# Nanobody variants against kynurenine formamidase

The surface this nanobody covers is made mostly of loops, with a short helical stretch, and mixes aromatic and proline rings with charged side chains. It belongs to kynurenine formamidase (BNA7) from Scheffersomyces stipitis.

Target sequence: MSEKIVFYGKEQLQRIRIFNYSESNDKTLIVLHGGGWRDPRNSYNDFEDMANYILEEKKATNINIIGIDYRLSPFIKHPVHLIDVLTAFRYILENYKTGQLSIVGHSVGATLLLEILNYVEIIQTGLEQLETSEPSIEELQTLFDFISKNLTFKTMYFLDGIYDVRALLEEYPSYDFFVKSAFVSTVAIEEASQLSWKQHNEAFKIAVDKYEILHSLEDELLSLNQPKLFAKYLQDRKIECSFRTGNWGEHEQVYRSQAVSEHVLQNM

Starting nanobody: EVQLVESGGGLVQPGGSLRLSCAASGFTFDEFYMTWVRQAPGKGLEWVATINQDGEKTDYVDSVKGRFTISRDNAKKSLYLQMNSLRAEDTAVYYCARWDKIAETSWFDYRGQGTLVTVSS

In silico complex, binder last:
Amino acid sequence: MSEKIVFYGKEQLQRIRIFNYSESNDKTLIVLHGGGWRDPRNSYNDFEDMANYILEEKKATNINIIGIDYRLSPFIKHPVHLIDVLTAFRYILENYKTGQLSIVGHSVGATLLLEILNYVEIIQTGLEQLETSEPSIEELQTLFDFISKNLTFKTMYFLDGIYDVRALLEEYPSYDFFVKSAFVSTVAIEEASQLSWKQHNEAFKIAVDKYEILHSLEDELLSLNQPKLFAKYLQDRKIECSFRTGNWGEHEQVYRSQAVSEHVLQNM
Amino acid sequence: EVQLVESGGGLVQPGGSLRLSCAASGFTFDEFYMTWVRQAPGKGLEWVATINQDGEKTDYVDSVKGRFTISRDNAKKSLYLQMNSLRAEDTAVYYCARWDKIAETSWFDYRGQGTLVTVSS
Repeated sequence: MSEKIVFYGKEQLQRIRIFNYSESNDKTLIVLHGGGWRDPRNSYNDFEDMANYILEEKKATNINIIGIDYRLSPFIKHPVHLIDVLTAFRYILENYKTGQLSIVGHSVGATLLLEILNYVEIIQTGLEQLETSEPSIEELQTLFDFISKNLTFKTMYFLDGIYDVRALLEEYPSYDFFVKSAFVSTVAIEEASQLSWKQHNEAFKIAVDKYEILHSLEDELLSLNQPKLFAKYLQDRKIECSFRTGNWGEHEQVYRSQAVSEHVLQNM
Repeated sequence: EVQLVESGGGLVQPGGSLRLSCAASGFTFDEFYMTWVRQAPGKGLEWVATINQDGEKTDYVDSVKGRFTISRDNAKKSLYLQMNSLRAEDTAVYYCARWDKIAETSWFDYRGQGTLVTVSS
């Protein structure tokens, strides 16, 4: 596996890791780490064991693996994490032949995957709450135009995710310490949560063929409430999804599980 | 063993200044974000400020922005909080803390014993 690091922006965390790449590969797996929007010891390297399982142990051919890092709170706030993720996707699609894309998001990485499904409204509303003009309206529109034309997914894997921040804080009031570091205000938290769950007359902004919800029964930070809420949300929108559980370790061990890596490999 | 030792607290009049220090040992100091939290009498812990590994990024709770400055000296393994224009509501025990992963520990688990700041006329 490669240690290649490429920067999609000027900041140190605006970077990707190329675990491997060949332009002849017709599939690409993107891996998106969590860490509560704030933990600098969570990175694309969280997925080294998954990449090693797929590429070295199973010797899967025809698959690229690329990991995305993004800027962290408290130094930036929602929706800047999501803007970084979309900027990383533009960079990847402009510079690499990816073939068919799939993505794994862990914890807050799964939150970001949910947000991608309605990114325009989430980013616009979040930037209004920040009272900032960066990026400019023109820069945003250019990014949005690129993403709407070019980004689709075969499979989204939501791994031990956070989907409803309001429900999370009701169940675990003590988690407010990391949620508050990622948002400028309680109003911003409420609006981001409402927009992620808002019923729309339109399809999601990003086409996705398959939704895979995975949750470790041994996760000590998150109960099954979060994935059940998300599965019901997809069901209410008449979107088929797979919901699987297993004994895949604690919250920061689940993405190291061979069973999880095997499931990801088999469903790409 | 992780150790964090705060100093520099005391009694000061409103509008005054104090500089808090924190000496760190038992871990690779420059690999961690560092933070200040405080606890006012009868209240819970409140986040005050955080600084990244090289000191280039900082953030503060709104109530102290423009008055407090967090800094670090990685060669001395020390964290600082310069507190200016102090107000009565800044009265609290101030703790130096290491910014750890949520899943591995509470970020409050690696903090010192604190230093008391009292702002009173």

Every binding outcome here comes from scoring the interface of a predicted structure, so neither structures nor outcomes are measured. Residues are numbered sequentially along each chain, without an antibody scheme. Each variant is built on and compared with the current lead, initially the starting nanobody.

## 1. Y33I, T105M, W107L

Q: What happens with Y33I in CDR1 plus T105M and W107L in CDR3?

A: Predicted affinity is lower. The binder's Y33 rests against target P40 and F75, whereas isoleucine reaches only F75. L107 still meets target F177, M105 picks up target S174, and the nanobody shifts. Losing two aromatic rings may be the cost, but the edits cannot be judged separately.

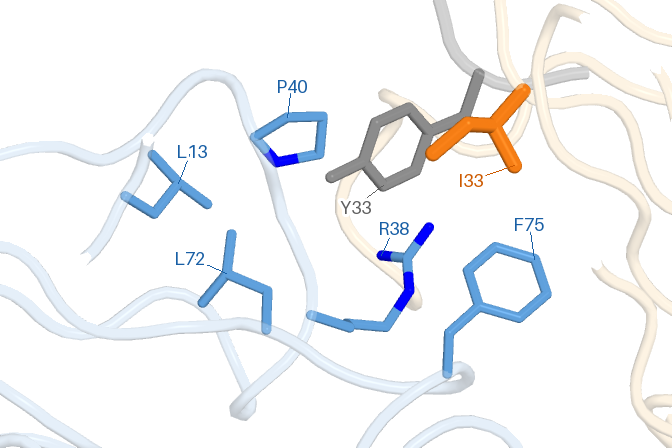
Y33I, with the old side chain gray, the new one orange, and target L13, R38, P40, L72 and F75 blue. Throughout, dashed lines are the polar contacts of just the one model drawn; the text follows the consensus of the predictions, so the two can differ.

## 2. Q53I

Q: How does Q53I in CDR2 fare?

A: It is expected to reduce affinity sharply. The glutamine only grazes target P40, yet with isoleucine the nanobody cannot be placed reliably. So slight a contact does not explain the drop.

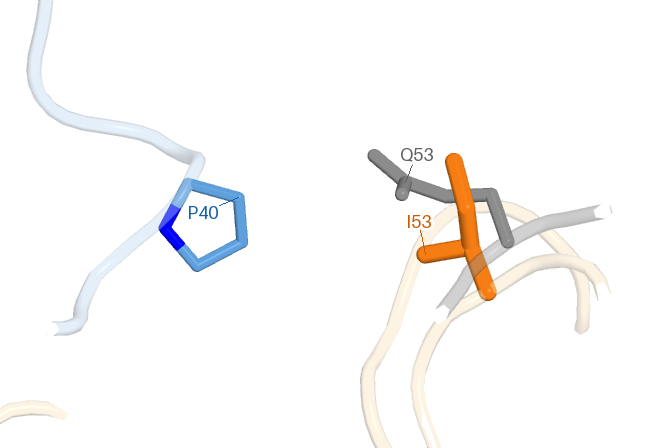
Q53I beside target P40.

## 3. Y33H

Q: What does a different ring, Y33H, do in CDR1?

A: Predicted affinity is far lower, and no dependable complex emerges. Histidine is smaller and more polar than tyrosine, so it probably covers target P40 and F75 less well.

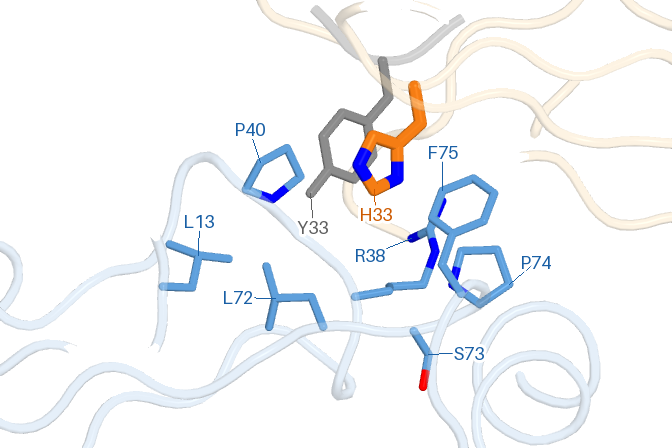
Y33H among target residues including R38, P40, P74 and F75.

## 4. W99D, A103Y, T105Y

Q: What follows from combining W99D, A103Y and T105Y in CDR3?

A: The trio is expected to reduce affinity greatly, and the binding mode becomes uncertain. In the current lead, W99 lies against target R38 and P74 and hydrogen-bonds to the R38 backbone, A103 meets target E252, and T105 has no steady partner. Aspartate seems a poor substitute for the broad indole, though either tyrosine could share the blame.

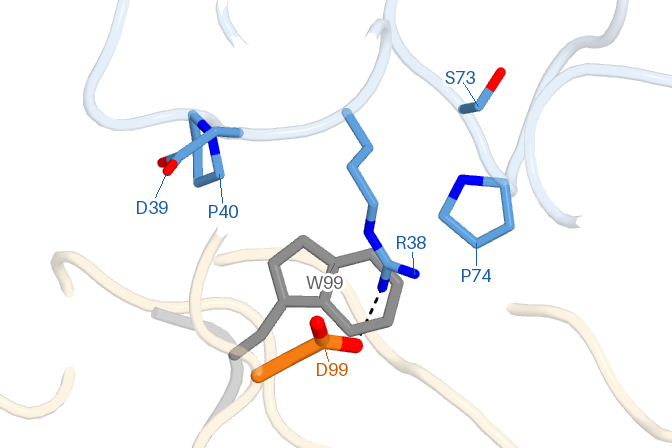
W99D with target R38, D39, P40, S73 and P74.

## 5. F32Y, A103K, T105K

Q: What about F32Y in CDR1 with A103K and T105K in CDR3?

A: Predicted affinity is higher, and this becomes the current lead. Y32 keeps the phenylalanine's contact with target R41. Position 103 leaves target E252 and just brushes target L221, against which K105 now settles. The binder's unedited K101 gains a salt bridge to E252. Extra positive charge may suit this acidic spot, but no single edit can take the credit.

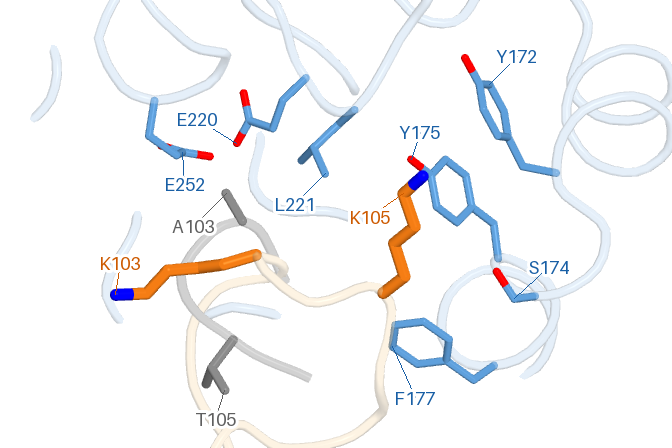
A103K and T105K near target residues including Y175, E220, L221 and E252.

## 6. E31Y

Q: What is the effect of E31Y in CDR1?

A: It is expected to reduce affinity. The glutamate's salt bridge with target R41 gives way to tyrosine packing, which probably does not repay the lost charge pairing. The binder's W99 also loses its hold on target P74 and its hydrogen bond to the R38 backbone.

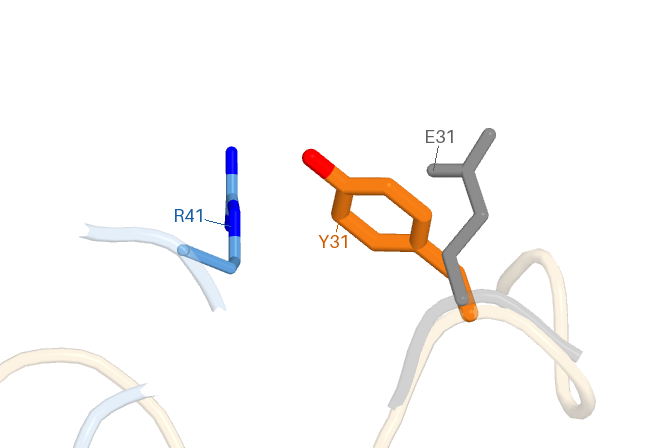
E31Y beside target R41.

## 7. T50V

Q: How does T50V in CDR2 compare?

A: Predicted affinity is slightly higher, and the edit is carried forward. Both side chains sit against target P74 and F75. Valine keeps threonine's branched shape but swaps its hydroxyl for a methyl, plausibly a better match for these nonpolar rings.

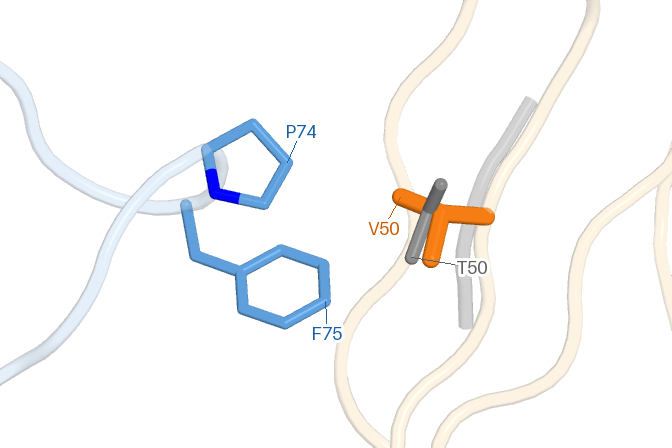
T50V with target P74 and F75.

## 8. K101Y

Q: Where does K101Y in CDR3 leave the design?

A: Its predicted affinity is lower. The lysine touches target D39 and R41 and forms a salt bridge with E252. Tyrosine instead hydrogen-bonds to E252 and lies against target G35, G36, R38, D39 and F178. The nanobody moves, bringing its R98 near target R41 and its D100 near target D39. These like charges and the lost bridge may outweigh the added packing.

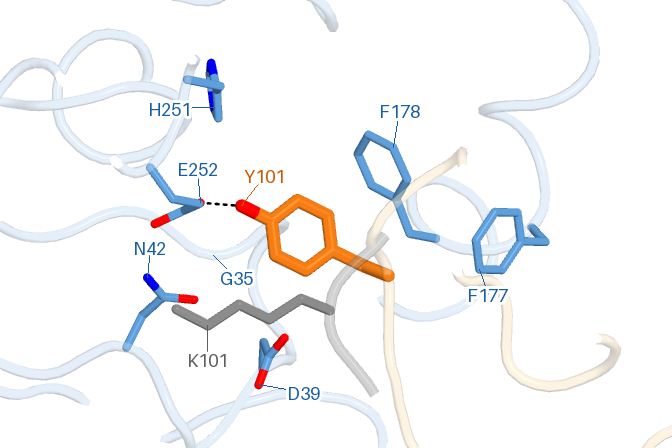
K101Y amid target residues including G35, D39, F178 and E252.

## 9. D59F, D100R

Q: What comes of pairing D59F in CDR2 with D100R in CDR3?

A: Together they are expected to reduce affinity substantially. F59 retains target P74 and F75 and adds K77, while R100 preserves the backbone hydrogen bond to target R38. However, the binder's K101 loses target R41 and its bridge to E252. A large cation next to K101 may unsettle it, although F59 could also contribute.

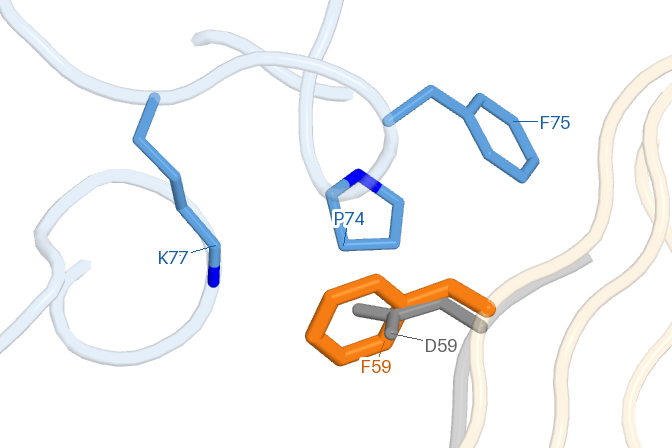
D59F with target P74, F75 and K77.

## 10. D100W

Q: And D100W alone?

A: Predicted affinity is much lower. Tryptophan leans on target R38 and F177, but this position's backbone hydrogen bond to R38 disappears. The nanobody repositions, its W99 loses a hydrogen bond to R38 too, and its V50 and D59 leave target P74. The ring appears too bulky for the earlier arrangement.

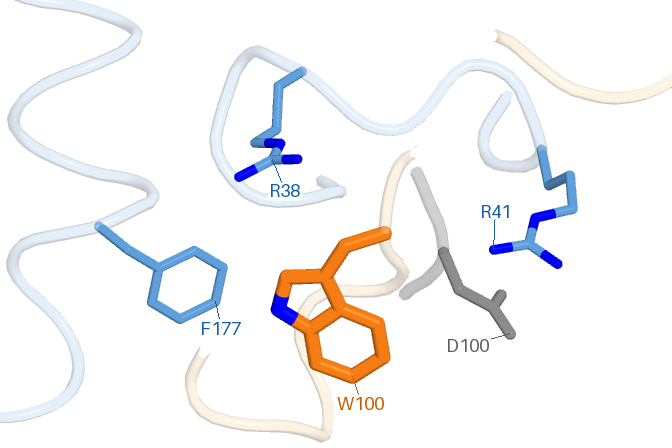
D100W with target R38, R41 and F177.

## 11. K57L, D100G

Q: How do K57L in CDR2 and D100G in CDR3 perform together?

A: They are expected to enhance affinity greatly, and both join the current lead. L57 stays against target F75 while giving up the lysine's salt bridge to target E11. G100 keeps the backbone hydrogen bond to target R38, and the binder's I102 gains contact with target G36 and R38, though its Y32 loses a hydrogen bond to target R41. Glycine may let CDR3 settle closer, and leucine may suit the phenyl ring; their shares are unknown.

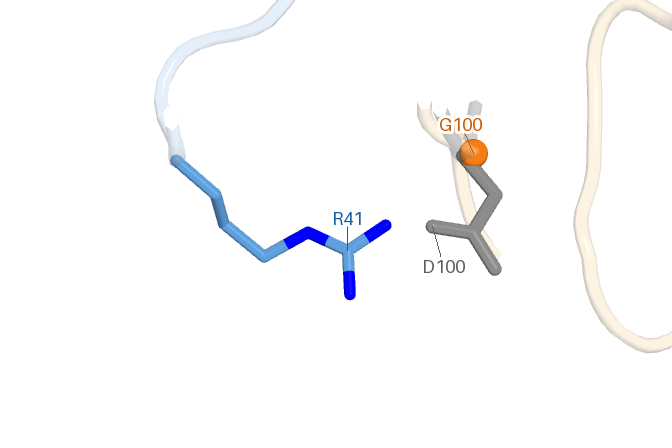
D100G near target R41.

## 12. Y32D, L57M, T58W

Q: What results from Y32D in CDR1 with L57M and T58W in CDR2?

A: Predicted affinity is far lower. D32 replaces packing on target R41 with a salt bridge, M57 still meets target F75, and position 58 only skims F75, as before. The binder's V50 loses target P74, and its D59 loses both P74 and F75. The new charge pair apparently cannot offset that loosening.

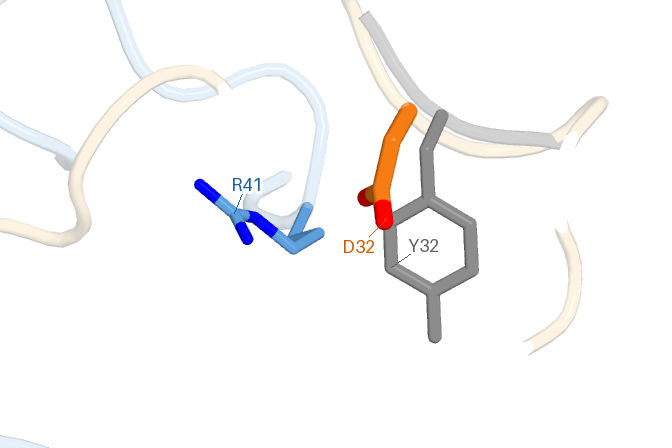
Y32D beside target R41.

## 13. V50L

Q: What does lengthening a CDR2 side chain with V50L do?

A: It is expected to reduce affinity. Leucine contacts target P74 and F75 just as valine does, but the binder's W99 comes off P74. The extra carbon may crowd this shared patch.

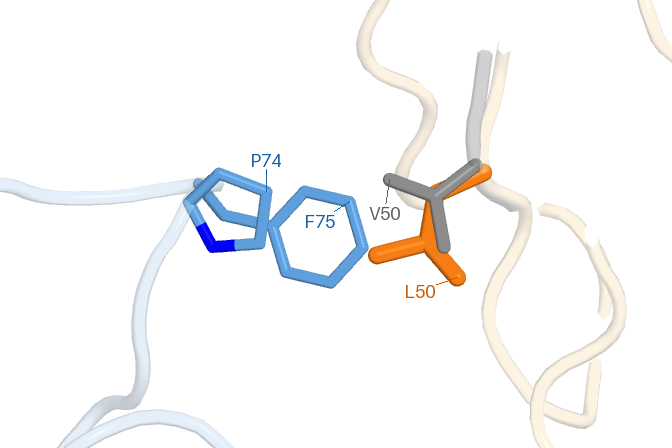
V50L with target P74 and F75.

## 14. V50Y, D59R

Q: How does CDR2 respond to V50Y and D59R?

A: Predicted affinity is much lower, with no convincing placement of the nanobody. Both original residues rest on target P74 and F75. Two larger side chains may not fit there, though the uncertain structure cannot confirm this.

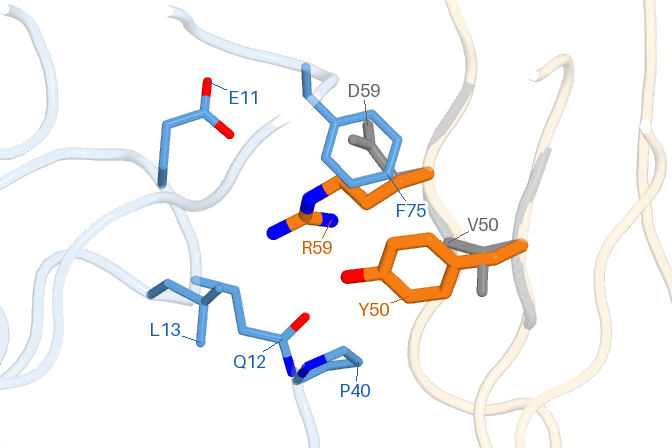
V50Y and D59R, with the old binder laid onto the new pose, near target E11, Q12, L13, P40 and F75.

## What this target wants

The best design is variant 11, carrying F32Y, T50V, K57L, D100G, A103K and T105K. Its predicted affinity is far higher than the start's, and its interface is modelled with confidence.

Final sequence: EVQLVESGGGLVQPGGSLRLSCAASGFTFDEYYMTWVRQAPGKGLEWVAVINQDGELTDYVDSVKGRFTISRDNAKKSLYLQMNSLRAEDTAVYYCARWGKIKEKSWFDYRGQGTLVTVSS

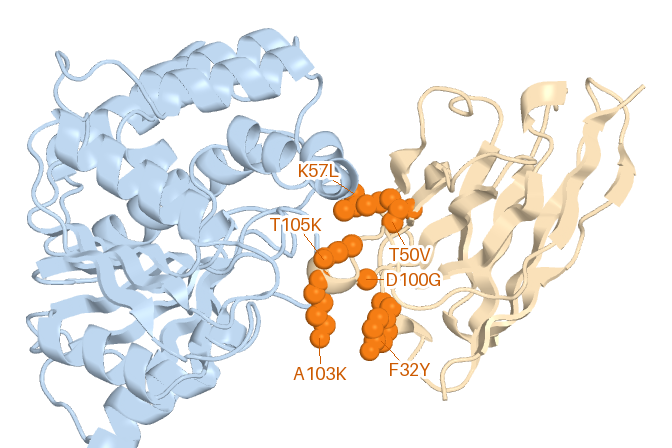
The final complex, target pale blue and binder pale orange, with side chains that differ from the start as orange spheres.

Around target P40, P74 and F75, the predictions favor closely fitted packing from the binder: tyrosine at 33, compact valine at 50 and tryptophan at 99, supported by N52, L57 and D59.

At target R38, they favor hydrogen bonds involving the CDR3 backbone, with glycine at binder position 100, a choice tested only alongside L57. The binder's hydrophobic I102 and W107 cover target F177 on the helix. Charge pairing is favored between binder K101 and target E252, and glutamate is preferred to tyrosine at binder position 31, near target R41.

The predictions argue against smaller residues at binder position 33, extra bulk at 50 or 100, and edits that gain local contacts while loosening the hold on target R38 and P74.